# Shaping a nanobody against a HicA family toxin

The target is a HicA family toxin from a type II toxin-antitoxin system of Pseudomonadota, and the sequence used may be just one domain of it. The binder, a nanobody, is modelled against a site made of a helix, neighbouring strands and their loops.

Target sequence: MATYEREVKRLLVEAGWGRVRQSAGSHEQWQHPGDRSPKTITVPSKIKSRHTANNILKSAGLQKAF

Starting nanobody: QVQLQESGGGLVQAGGSLRLSCAASGTILRSNSNGWYRQAPGKEREFVAAIILGGTLEYADSVKGRFTISRDNAKNTVYLQMNSLKPEDTAVYYCAVWEVDRETGDGRTYWGQGTQVTVSS

Modelled complex:
């Protein structure tokens, strides 16, 4: 079954986001160099749900992709 | 091995102008996001302006219309033109480069040493 984390990360990187810390367990912390709200978003290492993927993109200020 | 060298700070009267420069080595500015932050005494470092990966320009609301970020890719140097300066712009200004590893997504910020800007009334 395909998962979404690879494509979500690619879209985040293209928009200037970068991973700054991996939290305990299966979550990562991502930040953008610009003035963002929120300044940090949490990204699961595995993303199995289209809704989770689109919610992460929305939190990053991006359009839905799934 | 990334080095960022800032210049152009100083003392200026309110309403005046300054141009900051940040020459980079060990990184390629046009391949990354880069810009300027500032920190006044007793305050948190705050975003001023950036050229985001892909070329988008972003500015803090407090500097829009007064500050202009630009980059000379041949010189690997990013600039901040500061016009209509106010006493509240007084701060140490830091050049920053935000590198992101395209394979892993890992981000890393490199900082310059800072240059003092003081705006007298």
């Amino acid at each position: 079954m395909a998962t979404y984390e690879r494509e979500v990360k690619r879209l985040l990187v293209e928009a200037g986001w970068g991973r700054v810390r991996q939290s305990a367990g299966s979550h990562e912390q991502w930040q953008h160099p610009g003035d963002r709200s929120p300044k940090t978003i949490t990204v699961p290492s595995k993303i199995k749900s289209r809704h989770t993927a689109n919610n992460i993109l929305k939190s990053a200020g991006l359009q839905k992709a799934f | 091995q990334v080095q960022l060298q800032e210049s152009g700070g100083g003392l200026v009267q309110a309403g005046g102008s300054l141009r900051l420069s940040c020459a980079a080595s060990g990184t390629i500015l046009r391949s990354n996001s880069n810009g300027w932050y500032r920190q006044a005494p007793g305050k948190e470092r705050e975003f001023v302006a950036a050229i985001i990966l892909g070329g988008t320009l972003e500015y803090a609301d407090s500097v829009k219309g007064r500050f202009t970020i630009s980059r000379d890719n041949a010189k690997n140097t990013v600039y901040l033109q500061m016009n209509s300066l106010k006493p509240e712009d007084t701060a140490v200004y830091y050049c920053a480069v935000w590198e992101v590893d395209r394979e892993t997504g890992d981000g890393r910020t490199y900082w310059g040493q800072g240059t003092q800007v003081t705006v007298s009334s």

Residues are numbered sequentially along each chain, not by an antibody scheme. The target's site includes Val13 and Glu14 on the helix, Gly18 to Val20 on a strand, and a loop from His32 to Arg36.

Nothing here is measured: the structures are predicted, and each mutation's effect is inferred from a computed assessment of the interface. Each design is made from, and compared with, the best one so far, called the baseline.

## p.Ile52Phe

Ile52, in the binder's CDR2 loop, rests against target His32 and Pro33. What happens with an aromatic ring in its place?

The mutation is predicted to destabilize the complex severely and is dropped. No reliable pose emerges, so crowding by the larger ring is only a possible explanation.

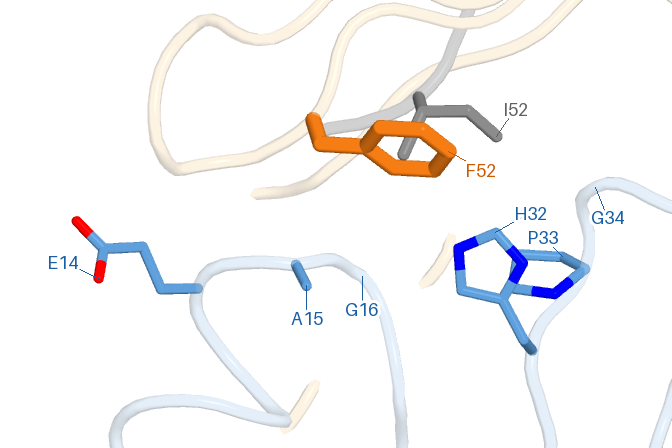
p.Ile52Phe near target His32 and Pro33, with the old side chain in gray, the new one in orange and target residues in blue. Each close-up shows one of several predicted models, with close polar atoms joined by dashes; the text goes by what most predictions agree on, which may be fewer bonds.

## p.Val100Glu

In CDR3, Val100 lies against target Val13 and Gly18. How does glutamate fare here?

It is predicted to be very harmful, so valine stays. The nanobody can no longer be placed with confidence. Plausibly, a charged group loses its water in this nonpolar spot and gains no partner.

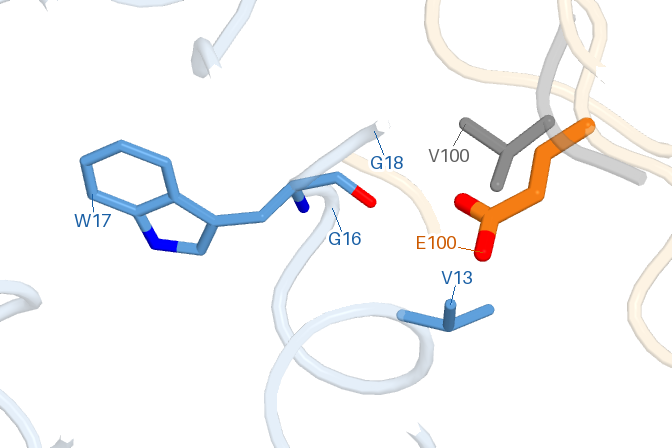
p.Val100Glu laid onto the earlier design's pose, beside target Val13 and Gly18.

## p.Glu58Tyr

Glu58 of CDR2 forms a salt bridge with target Arg36. What follows from exchanging it for tyrosine?

Strong destabilization is predicted, and the baseline stands. The new contacts are too uncertain to read, but the lost charge pair, the added bulk or both could be responsible.

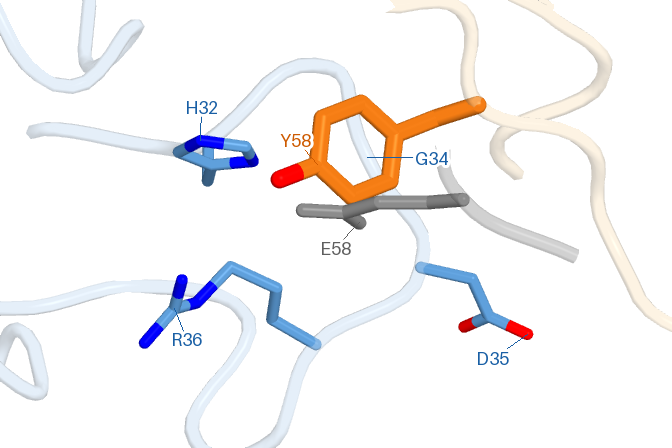
p.Glu58Tyr with target Asp35 and Arg36.

## p.Ser31Leu

Ser31, in CDR1, has no lasting contact with the target. What does a larger, hydrophobic leucine do?

The mutation is predicted to be harmless but brings no gain, so it is not kept. Leucine also finds no steady partner, probably because it sits too far from the target.

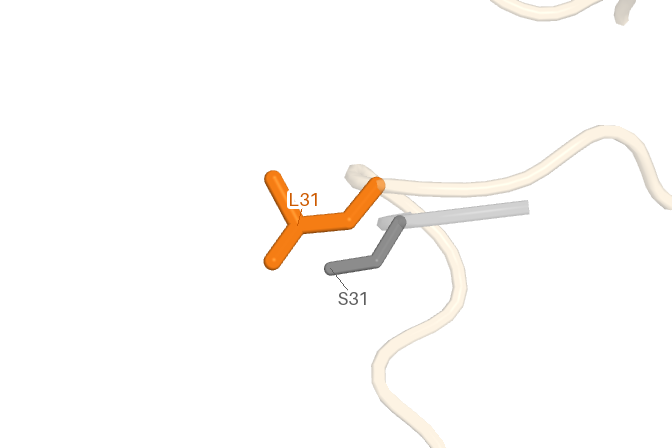
p.Ser31Leu, with no target residue near enough to be drawn.

## p.Trp98Phe

Trp98 of CDR3 leans on target Pro33. How does a smaller aromatic side chain compare?

Phenylalanine is predicted to stabilize the complex, and this design becomes the baseline. Phe98 retains target Pro33 and adds target Gly18, Val20 and Gln31. The single ring seems to settle between strand and loop in a way the wider indole does not: a smaller residue can touch more.

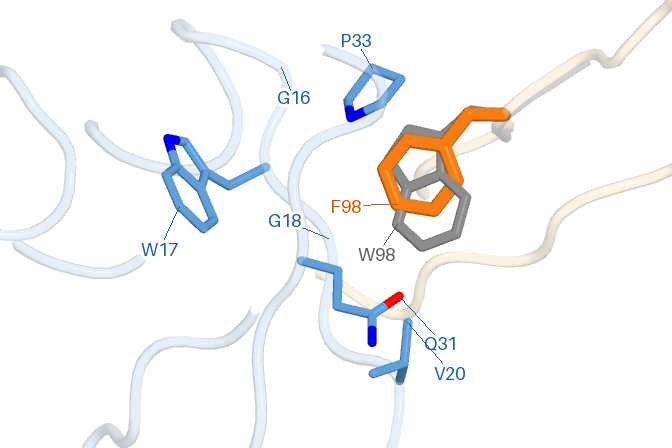
p.Trp98Phe among target Gly18, Val20, Gln31 and Pro33.

## p.Asp106Glu

Asp106 in CDR3 makes a salt bridge with target Arg19. What if the same charge sits one carbon farther out?

Predicted stability is about the same, and aspartate stays. Glu106 only grazes target Arg19, which suggests that the salt bridge contributes little.

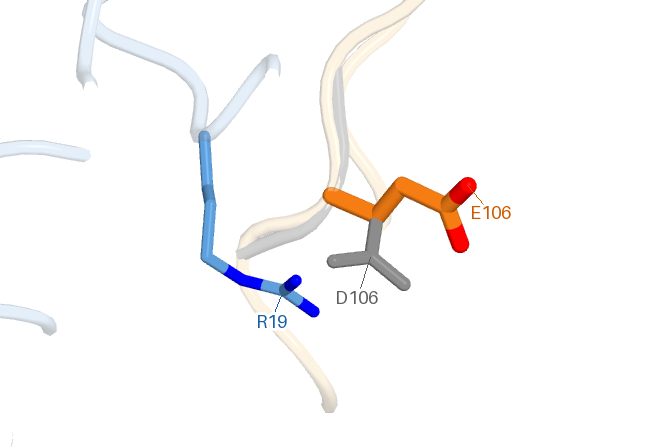
p.Asp106Glu beside target Arg19.

## p.Gly105Asp

The backbone of CDR3 Gly105 hydrogen-bonds to the backbone of target Arg19. What comes of placing aspartate here?

This design is predicted to be far less stable as a complex and is set aside. It yields no trustworthy pose. The carboxylate may be poorly accommodated, or it may disturb the turn that presents the binder's backbone.

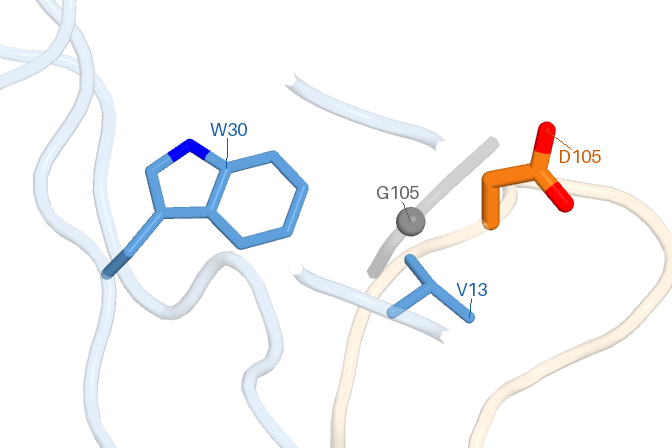
p.Gly105Asp laid onto the earlier design's pose, near target Val13 and Trp30.

## p.Gly107Trp

Gly107 of CDR3 also bonds backbone to backbone with target Arg19. How does the interface respond to the largest side chain?

Tryptophan is predicted to be harmless, with no advantage, and is not adopted. It keeps the backbone bond and spreads over target Trp17, Gly18, Val20 and Gln31 to Pro33. Meanwhile, binder Phe98 loses target Gly18 and Val20, and binder Ser33 loses target Pro33. The new ring apparently takes over surface that was already covered, so gains and losses cancel.

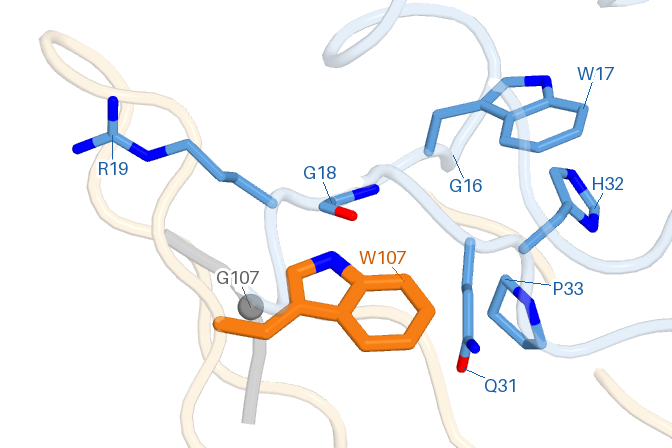
p.Gly107Trp with target Trp17 to Arg19 and Gln31 to Pro33.

## p.Glu58Arg

Binder Glu58 still pairs with target Arg36. What does reversing its charge do?

The reversal is predicted to be harmful, and glutamate remains. Arg58 puts a positive charge close to target Arg36, likely replacing attraction with repulsion. Together with the tyrosine design, this points to a preference for an acid here.

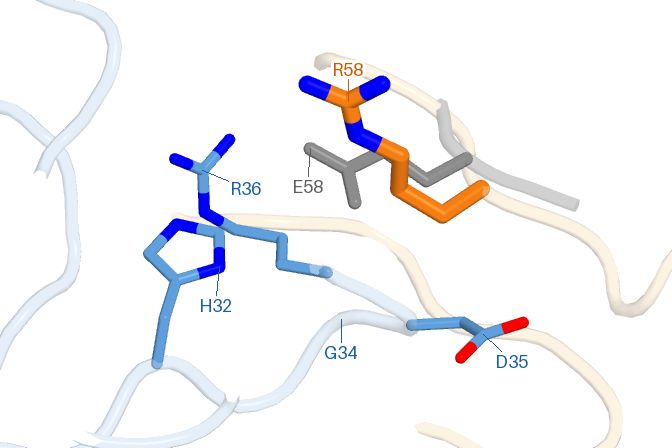
p.Glu58Arg near target Asp35 and Arg36.

## p.Leu53Tyr

Leu53 in CDR2 only brushes target Val13, Glu14 and Gly16. What changes with tyrosine?

This mutation is predicted to be helpful and joins Phe98 in the baseline. Tyr53 lies against target Glu14. Its longer, flat side chain probably turns a glancing approach to the helix into steady packing.

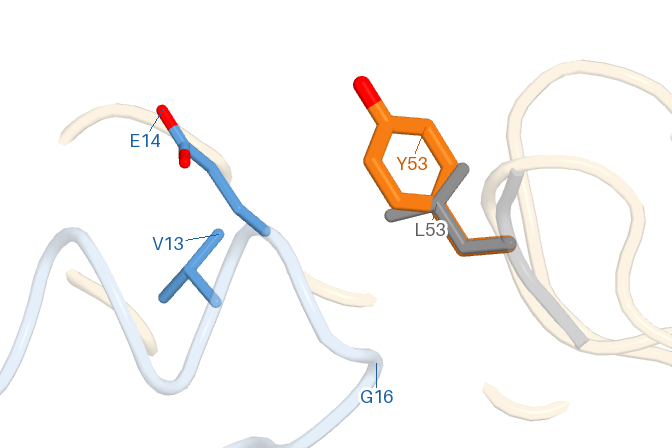
p.Leu53Tyr beside target Val13, Glu14 and Gly16.

## p.Thr109Phe

Thr109 of CDR3 makes no consistent contact with the target. Does phenylalanine alter the picture?

It is predicted to stabilize the complex and is carried forward. Phe109 reaches target Pro33, which binder Phe98 also touches. Aromatic faces pack well against proline rings, a likely source of the gain.

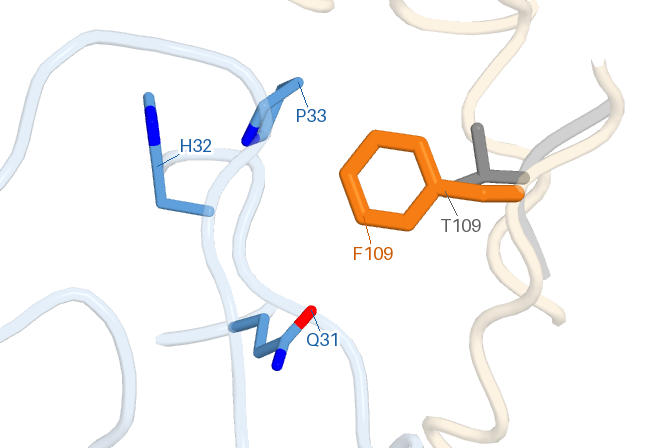
p.Thr109Phe with target Gln31, His32 and Pro33.

## p.Phe109Val

Binder Phe109 now sits against target Pro33. How does valine, also hydrophobic but shorter, compare?

Valine is predicted to destabilize the complex, so Phe109 stays. Val109 has no steady target contact, although binder Ile52 picks up target Pro33 and binder Phe98 picks up target His32. Since neither threonine nor valine spans the gap, reach appears to matter more than hydrophobicity alone.

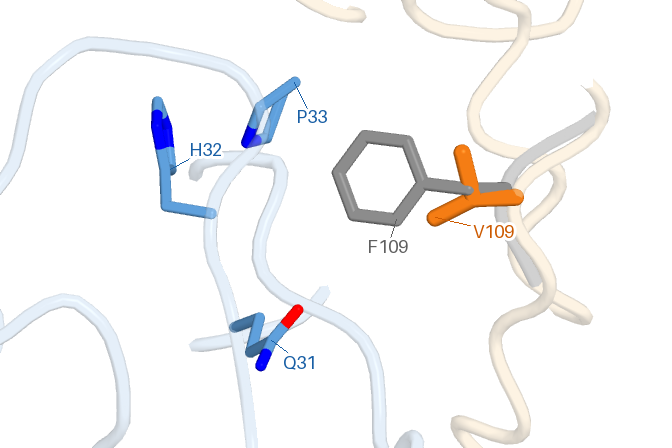
p.Phe109Val with target Gln31, His32 and Pro33.

## p.Asp106Asn

Binder Asp106 holds its salt bridge to target Arg19. What happens when an amide of similar shape replaces the acid?

The exchange is predicted to be neutral, leaving the baseline unchanged. Asn106 hydrogen-bonds to target Arg19 instead. As with glutamate, the charge pair looks dispensable, unlike the one at binder position 58.

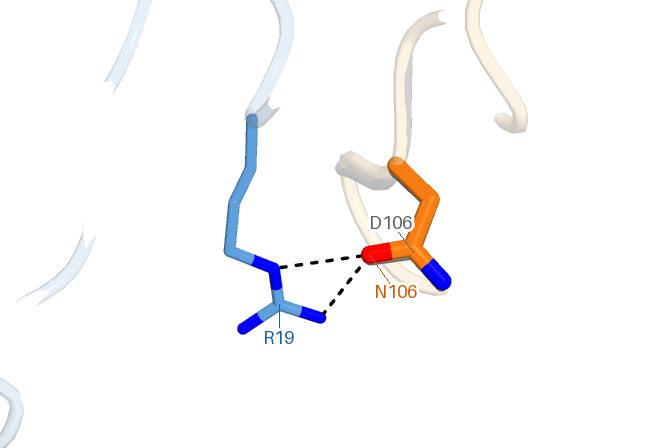
p.Asp106Asn beside target Arg19.

## p.Ala50Gly

Ala50 in CDR2 makes only faint contact with target Pro33. What is the effect of removing its methyl group?

Little change in stability is predicted, and alanine is retained. Gly50 has no steady target contact, while the binder's framework residue Phe47 gains one with target Pro33. The methyl group may contribute little, or Phe47 may compensate.

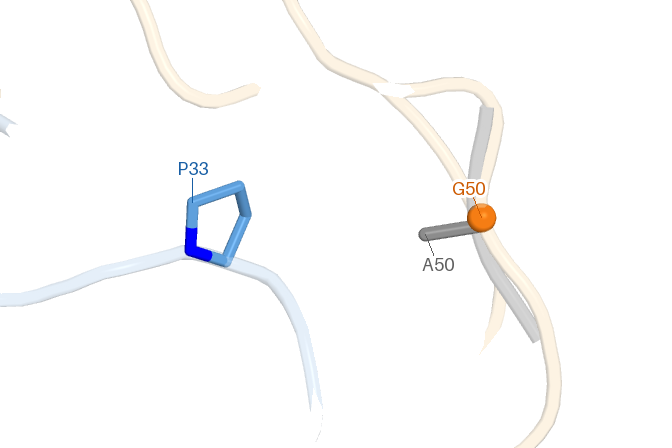
p.Ala50Gly near target Pro33.

## p.Gly107Glu

Binder Gly107 meets target Arg19 through their backbones. How does glutamate do at this position?

It is predicted to destabilize the complex greatly and is discarded. Yet Glu107 keeps the backbone bond, touches target Gly18 to Val20, and both contacts and hydrogen-bonds to target Gln31. Binder Phe98 loses target Val20, but the contacts do not explain so large a drop. Because tryptophan is tolerated in an earlier baseline, burial of a charge is a likelier cause than size.

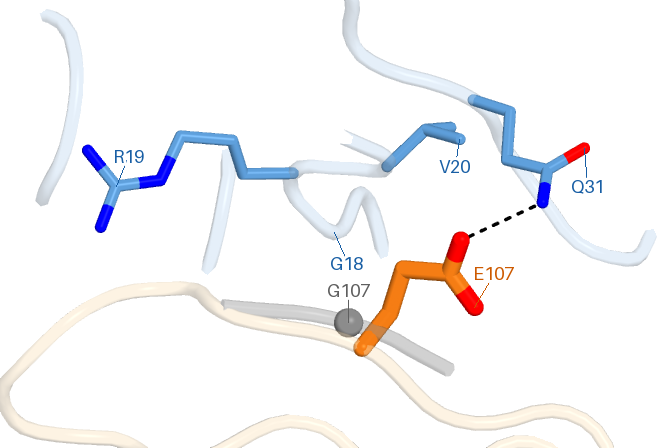
p.Gly107Glu among target Gly18, Arg19, Val20 and Gln31.

## p.Gly105Ser

Binder Gly105 offers target Arg19 a backbone hydrogen bond. What does a small, uncharged serine bring?

Serine is predicted to be harmless, though no improvement, and glycine stays. Ser105 preserves the bond and touches target Trp30. Glycine therefore seems not to be essential, and aspartate's penalty may stem from its charge or greater size.

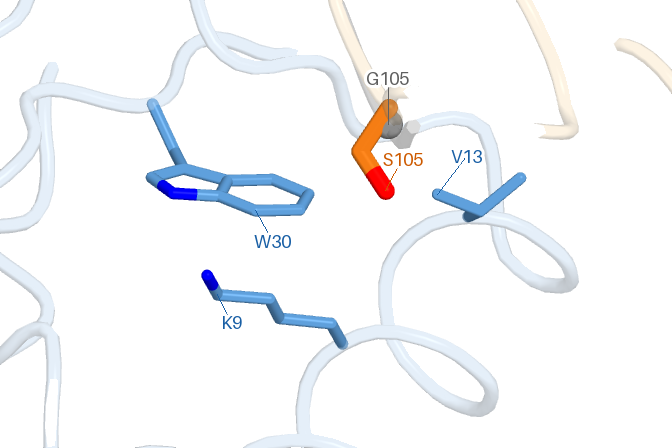
p.Gly105Ser with target Lys9, Val13 and Trp30.

## p.Thr104Asn

Thr104 of CDR3 uses its backbone to hydrogen-bond with target Arg19. Does asparagine make a difference?

The complex is predicted to be about as stable as before, so the baseline holds. Asn104 makes the same bond, which presumably depends little on the side chain.

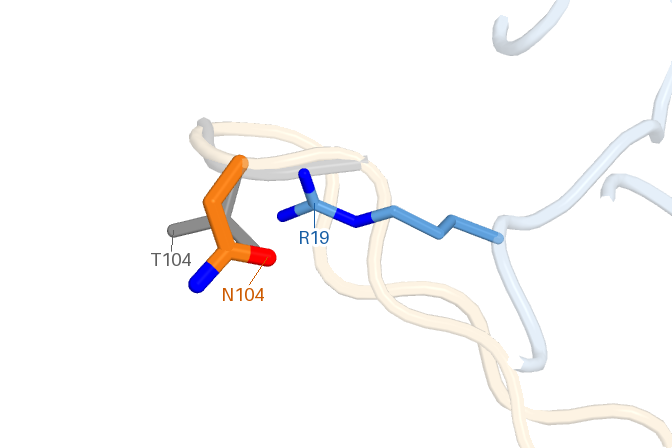
p.Thr104Asn beside target Arg19.

## p.Val100Leu

Binder Val100 contacts target Val13 and Gly18. What results from a slightly longer hydrophobic residue?

Leucine is predicted to be neither helpful nor harmful and is not taken up. It shifts onto target Gly16 and Trp17. Elsewhere, binder Ile52 gains target Pro33, binder Phe109 gains target Gln31, and binder Glu58 bonds to the backbone of target Asp35. Against that, binder Tyr53 loses target Glu14 and binder Phe98 loses target Gln31. These rearrangements seem to balance.

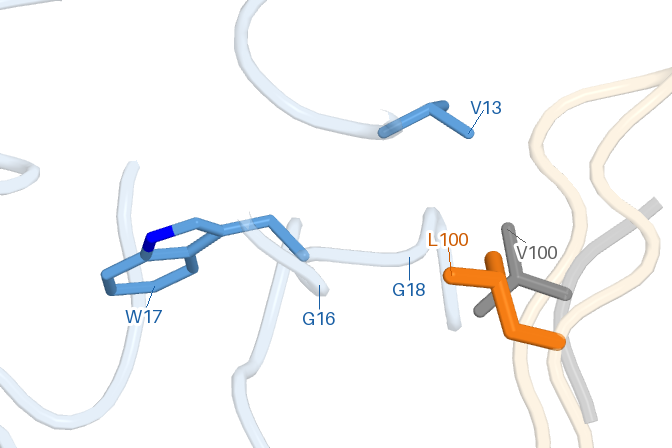
p.Val100Leu with target Val13 and Gly16 to Gly18.

## The resulting design

The best design is p.Leu53Tyr + p.Trp98Phe + p.Thr109Phe. Its interface is confidently modelled, and its complex is predicted to be far more stable than the starting one.

Final nanobody: QVQLQESGGGLVQAGGSLRLSCAASGTILRSNSNGWYRQAPGKEREFVAAIIYGGTLEYADSVKGRFTISRDNAKNTVYLQMNSLKPEDTAVYYCAVFEVDRETGDGRFYWGQGTQVTVSS

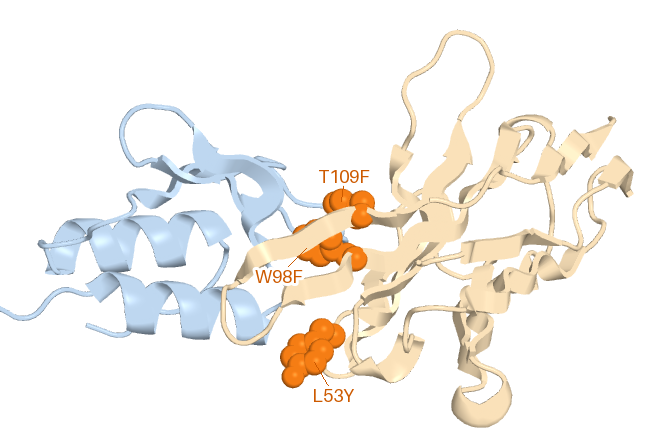
The whole final complex, with the target in pale blue, the binder in pale orange and the binder's Tyr53, Phe98 and Phe109 side chains as orange spheres.

## What this target wants from a binder

The predictions favor surrounding target Pro33 with well-fitted rings: phenylalanine at binder position 98, which also reaches the adjacent strands, and another at 109. Binder Ser33, Tyr37, Phe47 and Ile52 hold the same target loop, though of these only Ile52 is tested. On either side, the predictions favor tyrosine at 53 against target Glu14 and glutamate at 58 opposite target Arg36. Position 100 suits an aliphatic residue such as valine or leucine.

Binder positions 104 to 107 engage target Arg19 largely through backbone hydrogen bonds. They tolerate several uncharged replacements, although none improves the prediction, and the charge at 106 appears optional.

The predictions argue against adding acids at binder positions 100, 105 or 107, enlarging Ile52 to phenylalanine, giving up the acid at 58, or shortening Phe109. Extra contacts alone are a poor guide, especially when they displace a neighbour or may bury a charge.